# Designing a minibinder against a NIPSNAP protein

Target NIPSNAP sequence: MRLILALFILSFTSLSYGQLDQRISTMDFVQILNNNKKEVTYYYQNNWKVLRDMAIKKGYIESYQVLETPFNEEQPFEIILITTYANKEQYDQREDHFQELIKEKGALDLLNEKKPGDFRKTLFNREIVRHWETPHKNKR

Starting binder: MNYEDLSKEELDELAREFAEKHSPEEVMKAFIAVIESDDDDEDDLDKRNYKILVKAAQRILYGL

A model of the two together, with the target as the first chain:
């Protein structure tokens, strides 16, 4: 009787866990400094995006997004960076995974002599953003 | 002091200063050196702090 009940409990917990959206996202809210949008665009396209493309190929992340929003004096970020992990296991390994990817990619690729601190600043971030729905089911 | 005890903001400030003092190629070389070293046998606090600092500098440079 106890073994049969334990099997049912394990089945219910596994089924319930598998039906919930387990994705975890990080979000960075970035200000463009000193009208350096060209430097920022090049920097993210040739470094941040490259690392995320590599991460998807290796199964280290599920997806990523780079979003833009108009300048706002009160909340002056203009770029939102989103990385989405399929589950907690991928999320927990993110530092080790991205250390590997940085090594594989090679040195930072910059448009000119300006460094990232000259042209962008992360104003704040959110490291654990959970999902209420499975948005890929509704994207079409 | 021990960099492991710094807040993220405090560590990132130091790491940003490091990243600005060096070229991206110099930071990459330092990064490869620290991630390929034997972490478990480091008795030297300065070496442990340096590893933490260089890893943080790469995170900042790549916007991680």
């Amino acid at each position: 009787m106890r073994l049969i009940l334990a099997l049912f409990i394990l089945s219910f917990t596994s089924l319930s866990y598998g039906q919930l959206d387990q994705r975890i996202s990080t979000m960075d809210f970035v200000q463009i400094l000193n009208n350096n949008k060209k430097e920022v665009t090049y920097y993210y396209q040739n470094n941040w995006k490259v690392l995320r493309d590599m991460a998807i190929k290796k199964g280290y992340i599920e997806s990523y997004q780079v979003l833009e929003t108009p300048f706002n004096e009160e909340q002056p970020f203009e770029i939102i960076l989103i990385t989405t992990y399929a589950n907690k296991e991928q999320y927990d390994q993110r530092e080790d995974h991205f250390q590997e990817l940085i090594k594989e990619k090679g040195a930072l690729d910059l448009l000119n002599e300006k460094k990232p601190g000259d042209f962008r600043k992360t104003l704040f971030n959110r490291e654990i953003v959970r999902h209420w729905e499975t948005p890929h089911k509704n994207k079409r | 002091m021990n960099y492991e005890d710094l807040s993220k903001e405090e560590l990132d400030e130091l790491a940003r200063e490091f990243a600005e003092k060096h070229s991206p190629e110099e930071v990459m070389k330092a990064f490869i050196a620290v991630i390929e070293s034997d972490d478990d046998d480091e008795d030297d606090l300065d070496k442990r702090n340096y590893k933490i600092l260089v890893k943080a500098a790469q995170r900042i440079l790549y916007g991680l």

All structures and binding changes described here are computed predictions, not laboratory measurements.

## 1. What do Glu20Val and Glu25Leu do together?

Binder Glu20 hydrogen-bonds through its backbone to target Lys115, while Glu25 only grazes target Ala107. The pair is predicted to be deleterious. Val20 keeps the backbone bond, Leu25 makes no lasting contact, and binder Lys55 loses its hydrogen bond to target Gln99. Neither substitution can be blamed individually.

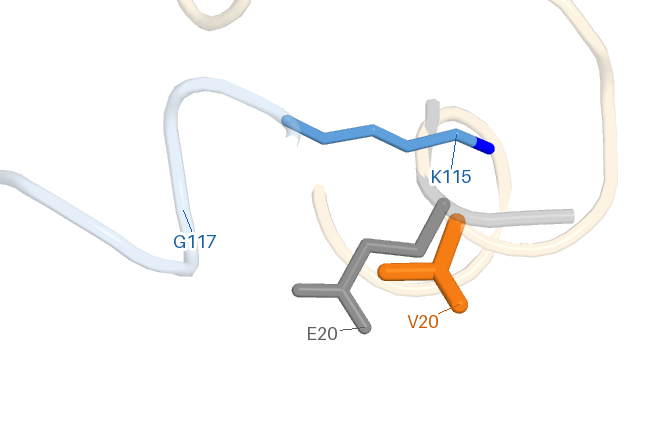
Glu20Val, with the old side chain gray, the new one orange, and target Lys115 and Gly117 blue. In every panel, a dashed line is a polar contact in that particular model; a bond that most other predictions lack is treated as absent in the text.

## 2. How does Met28Leu fare?

Met28, in the binder's second helix, rests against target Ile102, Gly106 and Ala107. Leucine is predicted to be strongly deleterious. The variant cannot be placed reliably on the target, so no contacts explain the result. Branched leucine may fit this interface less readily than flexible methionine.

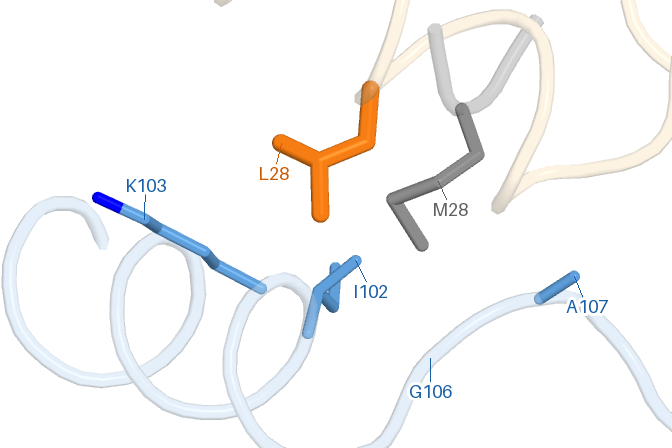
Met28Leu laid onto the earlier pose, near target Ile102, Gly106 and Ala107.

## 3. What follows from Gln58Ala?

Gln58, in the binder's third helix, lies against target Ile102. Shortening it is predicted to be beneficial, and this variant becomes the current lead.

Ala58 hardly reaches Ile102. Binder Pro24 trades target Leu108 for Leu110 and Lys115, and binder Ile32 meets target Lys103, which loses its salt bridge to binder Glu36. Removing a polar side chain beside a hydrophobic residue may let the helices settle more comfortably.

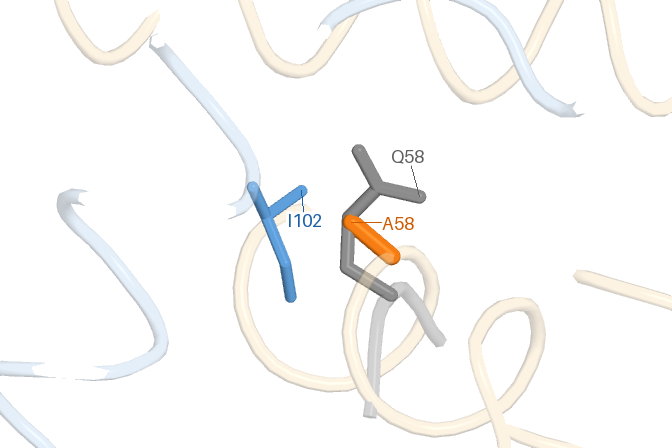
Gln58Ala beside target Ile102.

## 4. What is the effect of Ile32Gln with Tyr62Ile?

Binder Ile32 touches target Lys103. Tyr62, in the third helix, contacts target Asn47, Leu51, Ile102 and Leu108, and hydrogen-bonds to Lys105 and the backbone of Gly106 and Ala107. This trial is predicted to be deleterious.

Gln32 gains a bond to the target's Lys103 backbone. Ile62 retains much of the packing but none of tyrosine's hydrogen bonds, a plausible cause that the pairing leaves unproven.

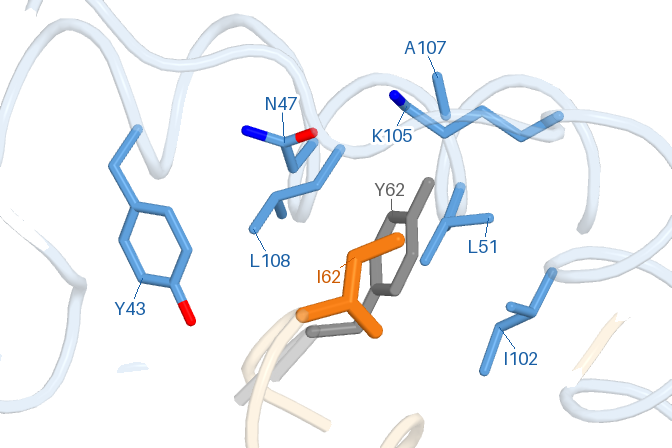
Tyr62Ile among target Asn47, Leu51, Ile102 and Leu108.

## 5. What about Lys8His with Tyr62Val?

Lys8, in the binder's first helix, forms a salt bridge with target Glu127, while Tyr62 packs and hydrogen-bonds around the target's Gly106 loop. The predicted effect is strongly deleterious. His8 merely brushes target Glu95, and Val62 keeps only hydrophobic contacts with target Leu51, Ile102 and Leu108. Lost polar interactions at either position could contribute.

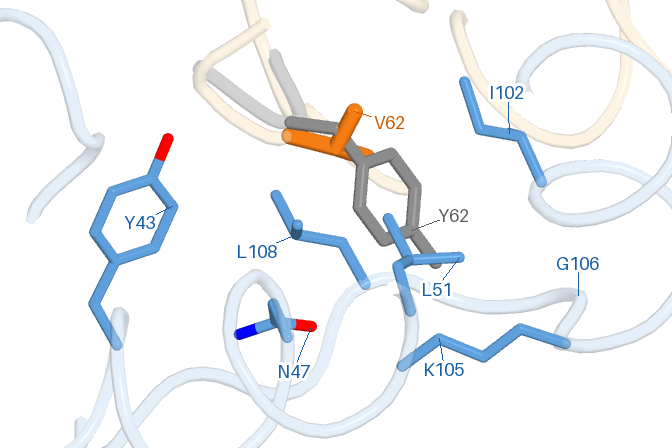
Tyr62Val with target Leu51, Ile102, Gly106 and Leu108.

## 6. What does Leu64His change?

The binder's terminal Leu64 leans on target Phe98 and Ile102. Histidine is predicted to be beneficial and joins the current lead. It stays against Phe98 and hydrogen-bonds to target Arg52, suggesting that a polar ring suits this mix of aromatic and charged neighbours.

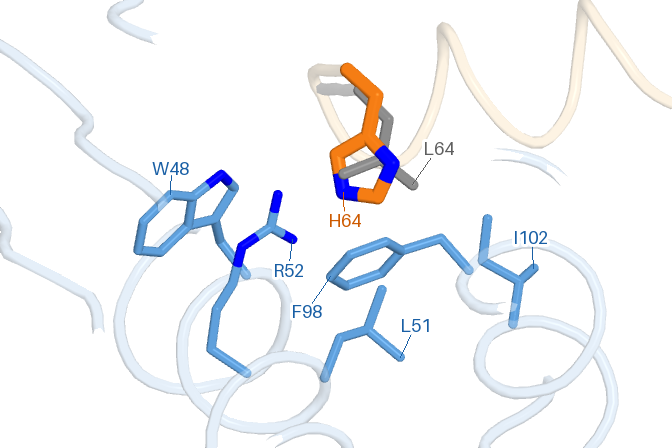
Leu64His near target Arg52, Phe98 and Ile102.

## 7. How does Gly63Leu compare?

Gly63 ends the binder's third helix, with its backbone bonded to target Tyr43. The substitution is predicted to be neutral and is not kept. Leu63 bonds instead to target Trp48 and covers Phe98 and Ile102. Binder Tyr62 and His64 lose hydrogen bonding to target Ala107 and Arg52, respectively, perhaps offsetting the added packing.

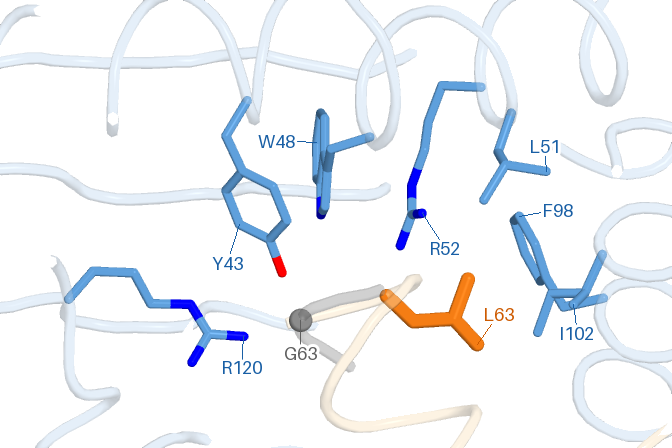
Gly63Leu with target Tyr43, Trp48, Phe98 and Ile102.

## 8. And Gly63Tyr?

The same glycine, bonded to target Tyr43, now becomes aromatic. This is predicted to be strongly deleterious. Tyr63 touches target Phe98 and bonds through its backbone to Trp48 and Arg52, but the binder shifts. Its His22 loses target Lys115, and its Phe31 and Ile32 leave target Lys103. The ring may be too bulky for the previous pose.

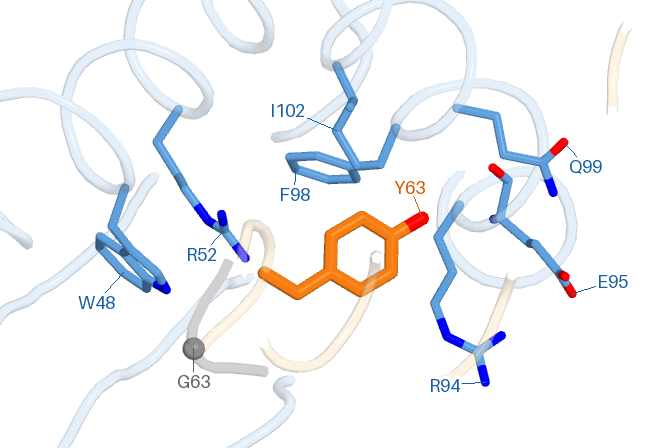
Gly63Tyr with the old binder laid onto the new pose, near target Trp48, Arg52 and Phe98.

## 9. What happens when Met28Leu accompanies Gly63Leu?

Binder Met28 now touches target Ile102 and Gly106, and Gly63 still bonds to target Tyr43. Together the substitutions are predicted to be beneficial, and both enter the current lead.

Leu28 sits on target Gly106 and Ala107, while Leu63 covers target Phe98 and Ile102. Binder Glu36 regains its salt bridge to target Lys103, and binder Ile60 makes a backbone bond to target Arg120.

Neither substitution helps separately, although Met28Leu alone appears only in the starting background. Possibly Leu63 takes over the Ile102 packing that position 28 gives up, making the leucines complementary.

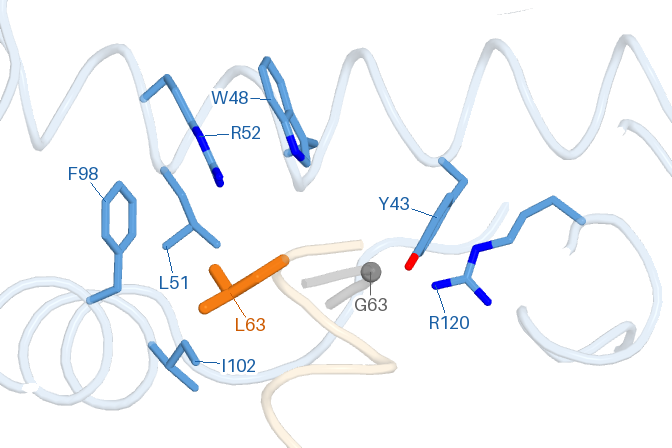
Gly63Leu in the paired variant, beside target Trp48, Phe98 and Ile102.

## 10. How do Ile35His and Leu63Tyr fare?

Ile35, in the binder's second helix, contacts target Gln99, and Leu63 covers target Phe98 and Ile102. Replacing both is predicted to be deleterious. His35 adds hydrogen bonds to target Gln99 and Glu100, and Tyr63 bonds to target Tyr85 but misses Ile102. Lost hydrophobic packing may outweigh these bonds, though His35 could share the blame.

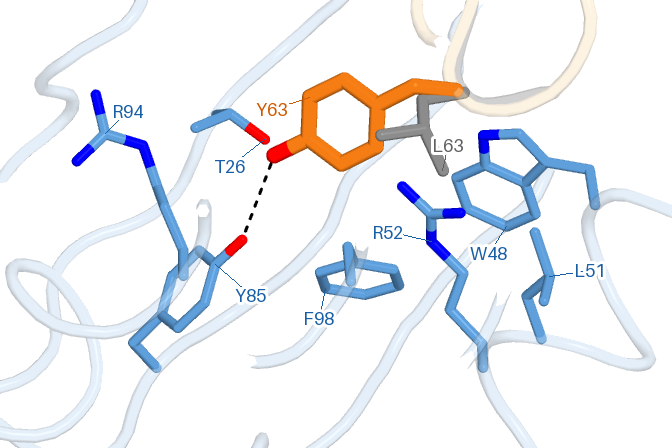
Leu63Tyr with target Trp48, Arg52, Tyr85 and Phe98.

## 11. What comes of Ile35Tyr with Ile60Thr?

Binder Ile35 rests on target Gln99, and Ile60 bonds through its backbone to target Arg120. The prediction is neutral, leaving the current lead unchanged. Tyr35 additionally reaches target Lys103, while Thr60 preserves the backbone bond, which presumably depends little on the side chain.

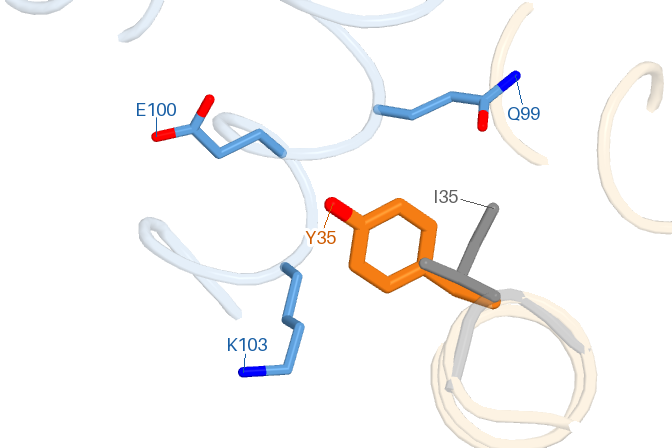
Ile35Tyr beside target Gln99, Glu100 and Lys103.

## 12. What do Phe31Ile and Leu61Ile do?

Binder Phe31 lies against target Gln99 and Ile102. Leu61 touches target Pro116 and makes a backbone bond to Tyr43. The combination is predicted to be strongly deleterious, and no dependable pose emerges to explain it. Isoleucine branches close to the backbone, which might disturb packing at either helical site.

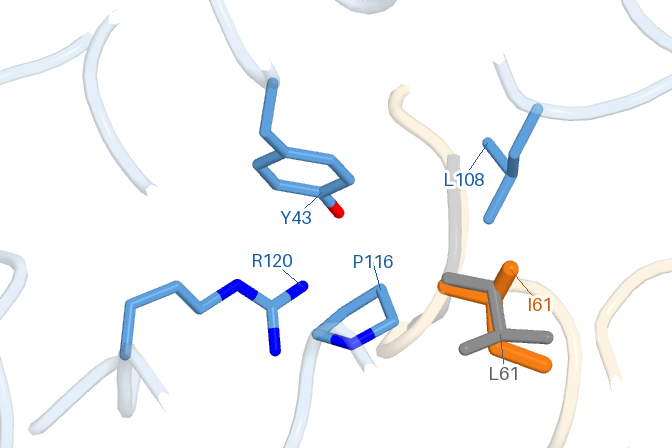
Leu61Ile laid onto the earlier pose, near target Tyr43 and Pro116.

## 13. What difference does Pro24Val make?

Pro24, early in the binder's second helix, contacts target Leu108 and Lys115. Valine is predicted to be neutral and is not adopted. It meets target Leu108 and Leu110, so another small nonpolar residue seems to serve equally well.

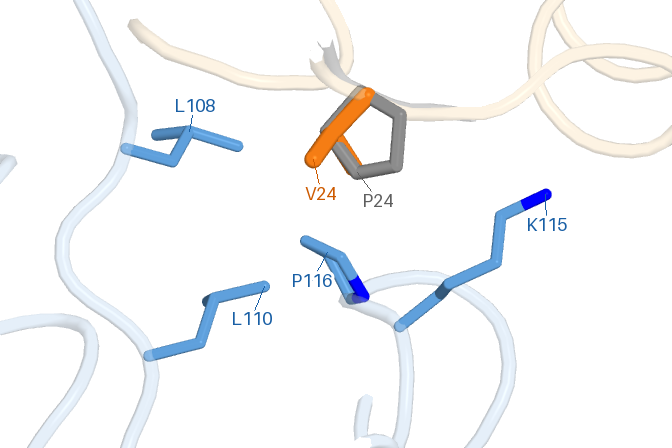
Pro24Val near target Leu108, Leu110 and Lys115.

## 14. How does His64Arg affect the design?

In the current lead, His64 packs against and hydrogen-bonds to target Asp28, with backbone bonds to target Tyr44 and Thr122. The exchange is predicted to be neutral, so histidine stays. Arg64 keeps those backbone bonds and forms a salt bridge with target Glu127, possibly compensating for leaving Asp28.

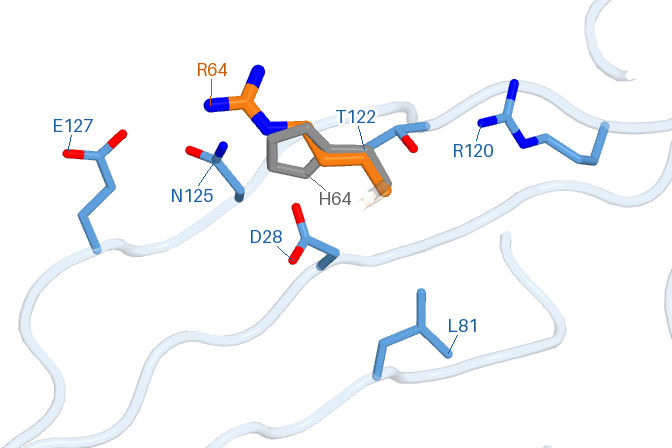
His64Arg with target Asp28, Thr122 and Glu127.

## 15. What about Ile35Leu with His64Ile?

Binder Ile35 contacts target Gln99, while His64 engages target Asp28, Tyr44 and Thr122. A neutral effect is predicted, and neither substitution is retained. Leu35 still meets Gln99. Ile64 rests on target Asp28 and Thr122 and moves its backbone bonds to Tyr43 and Arg120, suggesting an adaptable terminus.

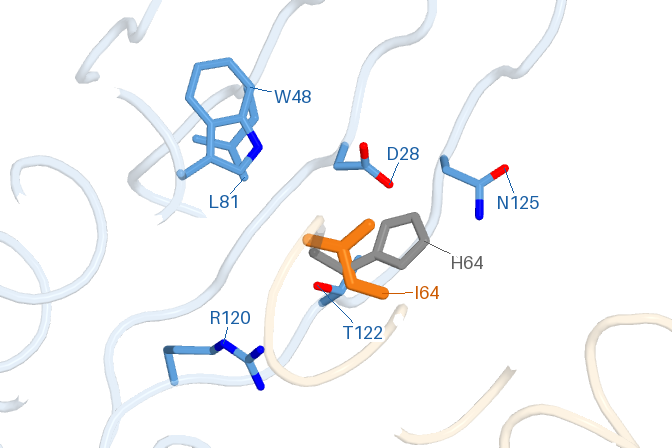
His64Ile near target Asp28, Arg120 and Thr122.

## 16. What results from Lys8Asn with Tyr62Val?

Binder Lys8 pairs with target Glu127. Tyr62 nestles against target Leu51 and Ile102 and bonds to the backbone of Gly106 and Leu108. These substitutions are predicted to be strongly deleterious. The pose is too uncertain to read contacts from, but losing lysine's charge, tyrosine's ring and hydroxyl, or both is a likely reason.

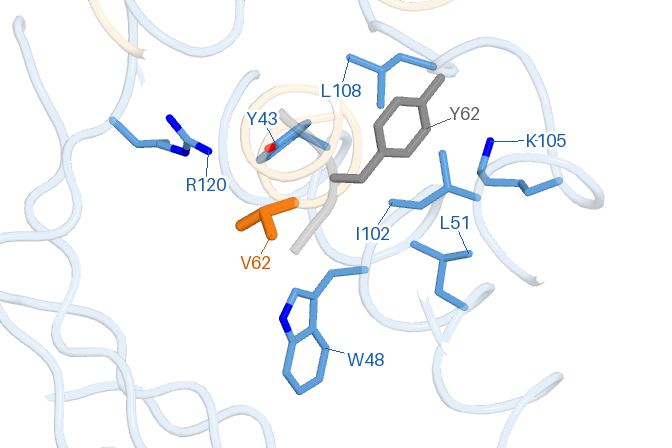
Tyr62Val laid onto the earlier pose, among target Leu51, Ile102 and Leu108.

## 17. What is the effect of Phe31Tyr?

Binder Phe31 touches target Gln99 and Ile102. Adding a hydroxyl is predicted to be neutral, and phenylalanine remains. Tyr31 keeps Ile102, while both it and binder Lys55 lose Gln99, hinting that the hydrophobic contact matters more.

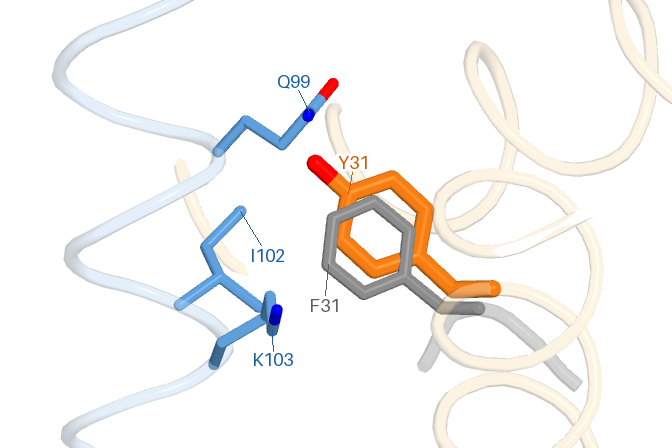
Phe31Tyr beside target Gln99, Ile102 and Lys103.

## Which design comes out best?

The best design carries Met28Leu, Gln58Ala, Gly63Leu and Leu64His: MNYEDLSKEELDELAREFAEKHSPEEVLKAFIAVIESDDDDEDDLDKRNYKILVKAAARILYLH

Together these are predicted to be strongly beneficial relative to the start, and the interface is modelled with confidence.

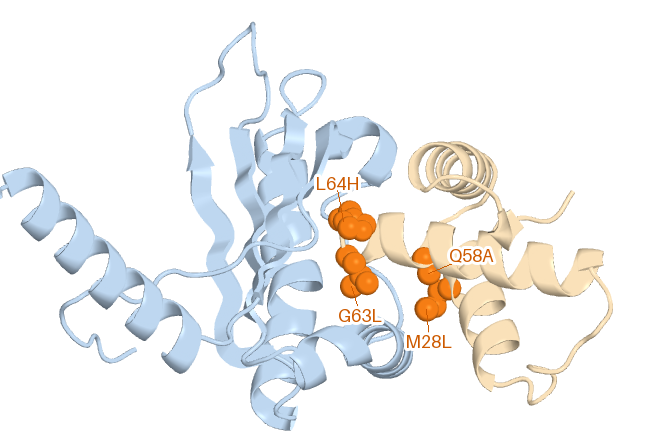
The final complex, with the target pale blue, the binder pale orange and the substituted side chains as orange spheres.

## What does this target want from a binder?

The predictions favor hydrophobic coverage of target Leu51, Phe98, Ile102 and Leu108, with hydrogen bonds to the adjoining loop. Binder Tyr62 offers both packing and bonding, supported by an aromatic residue at 31, leucine at 61, a small residue at 58, and leucines at 28 and 63 as a pair. Binder Lys8 and Glu36 complement the charges of target Glu127 and Lys103.

Binder positions 24 and 35 appear more tolerant, as does 60, which bonds through its backbone. At 64, histidine is favored over the original leucine, and arginine does about as well in the best design.

The predictions argue against tyrosine at 63 and against Leu28 without its accompanying substitutions. They also disfavor aliphatic replacements for Tyr62, loss of Lys8, and isoleucines at 31 and 61, although that evidence comes entirely from paired substitutions.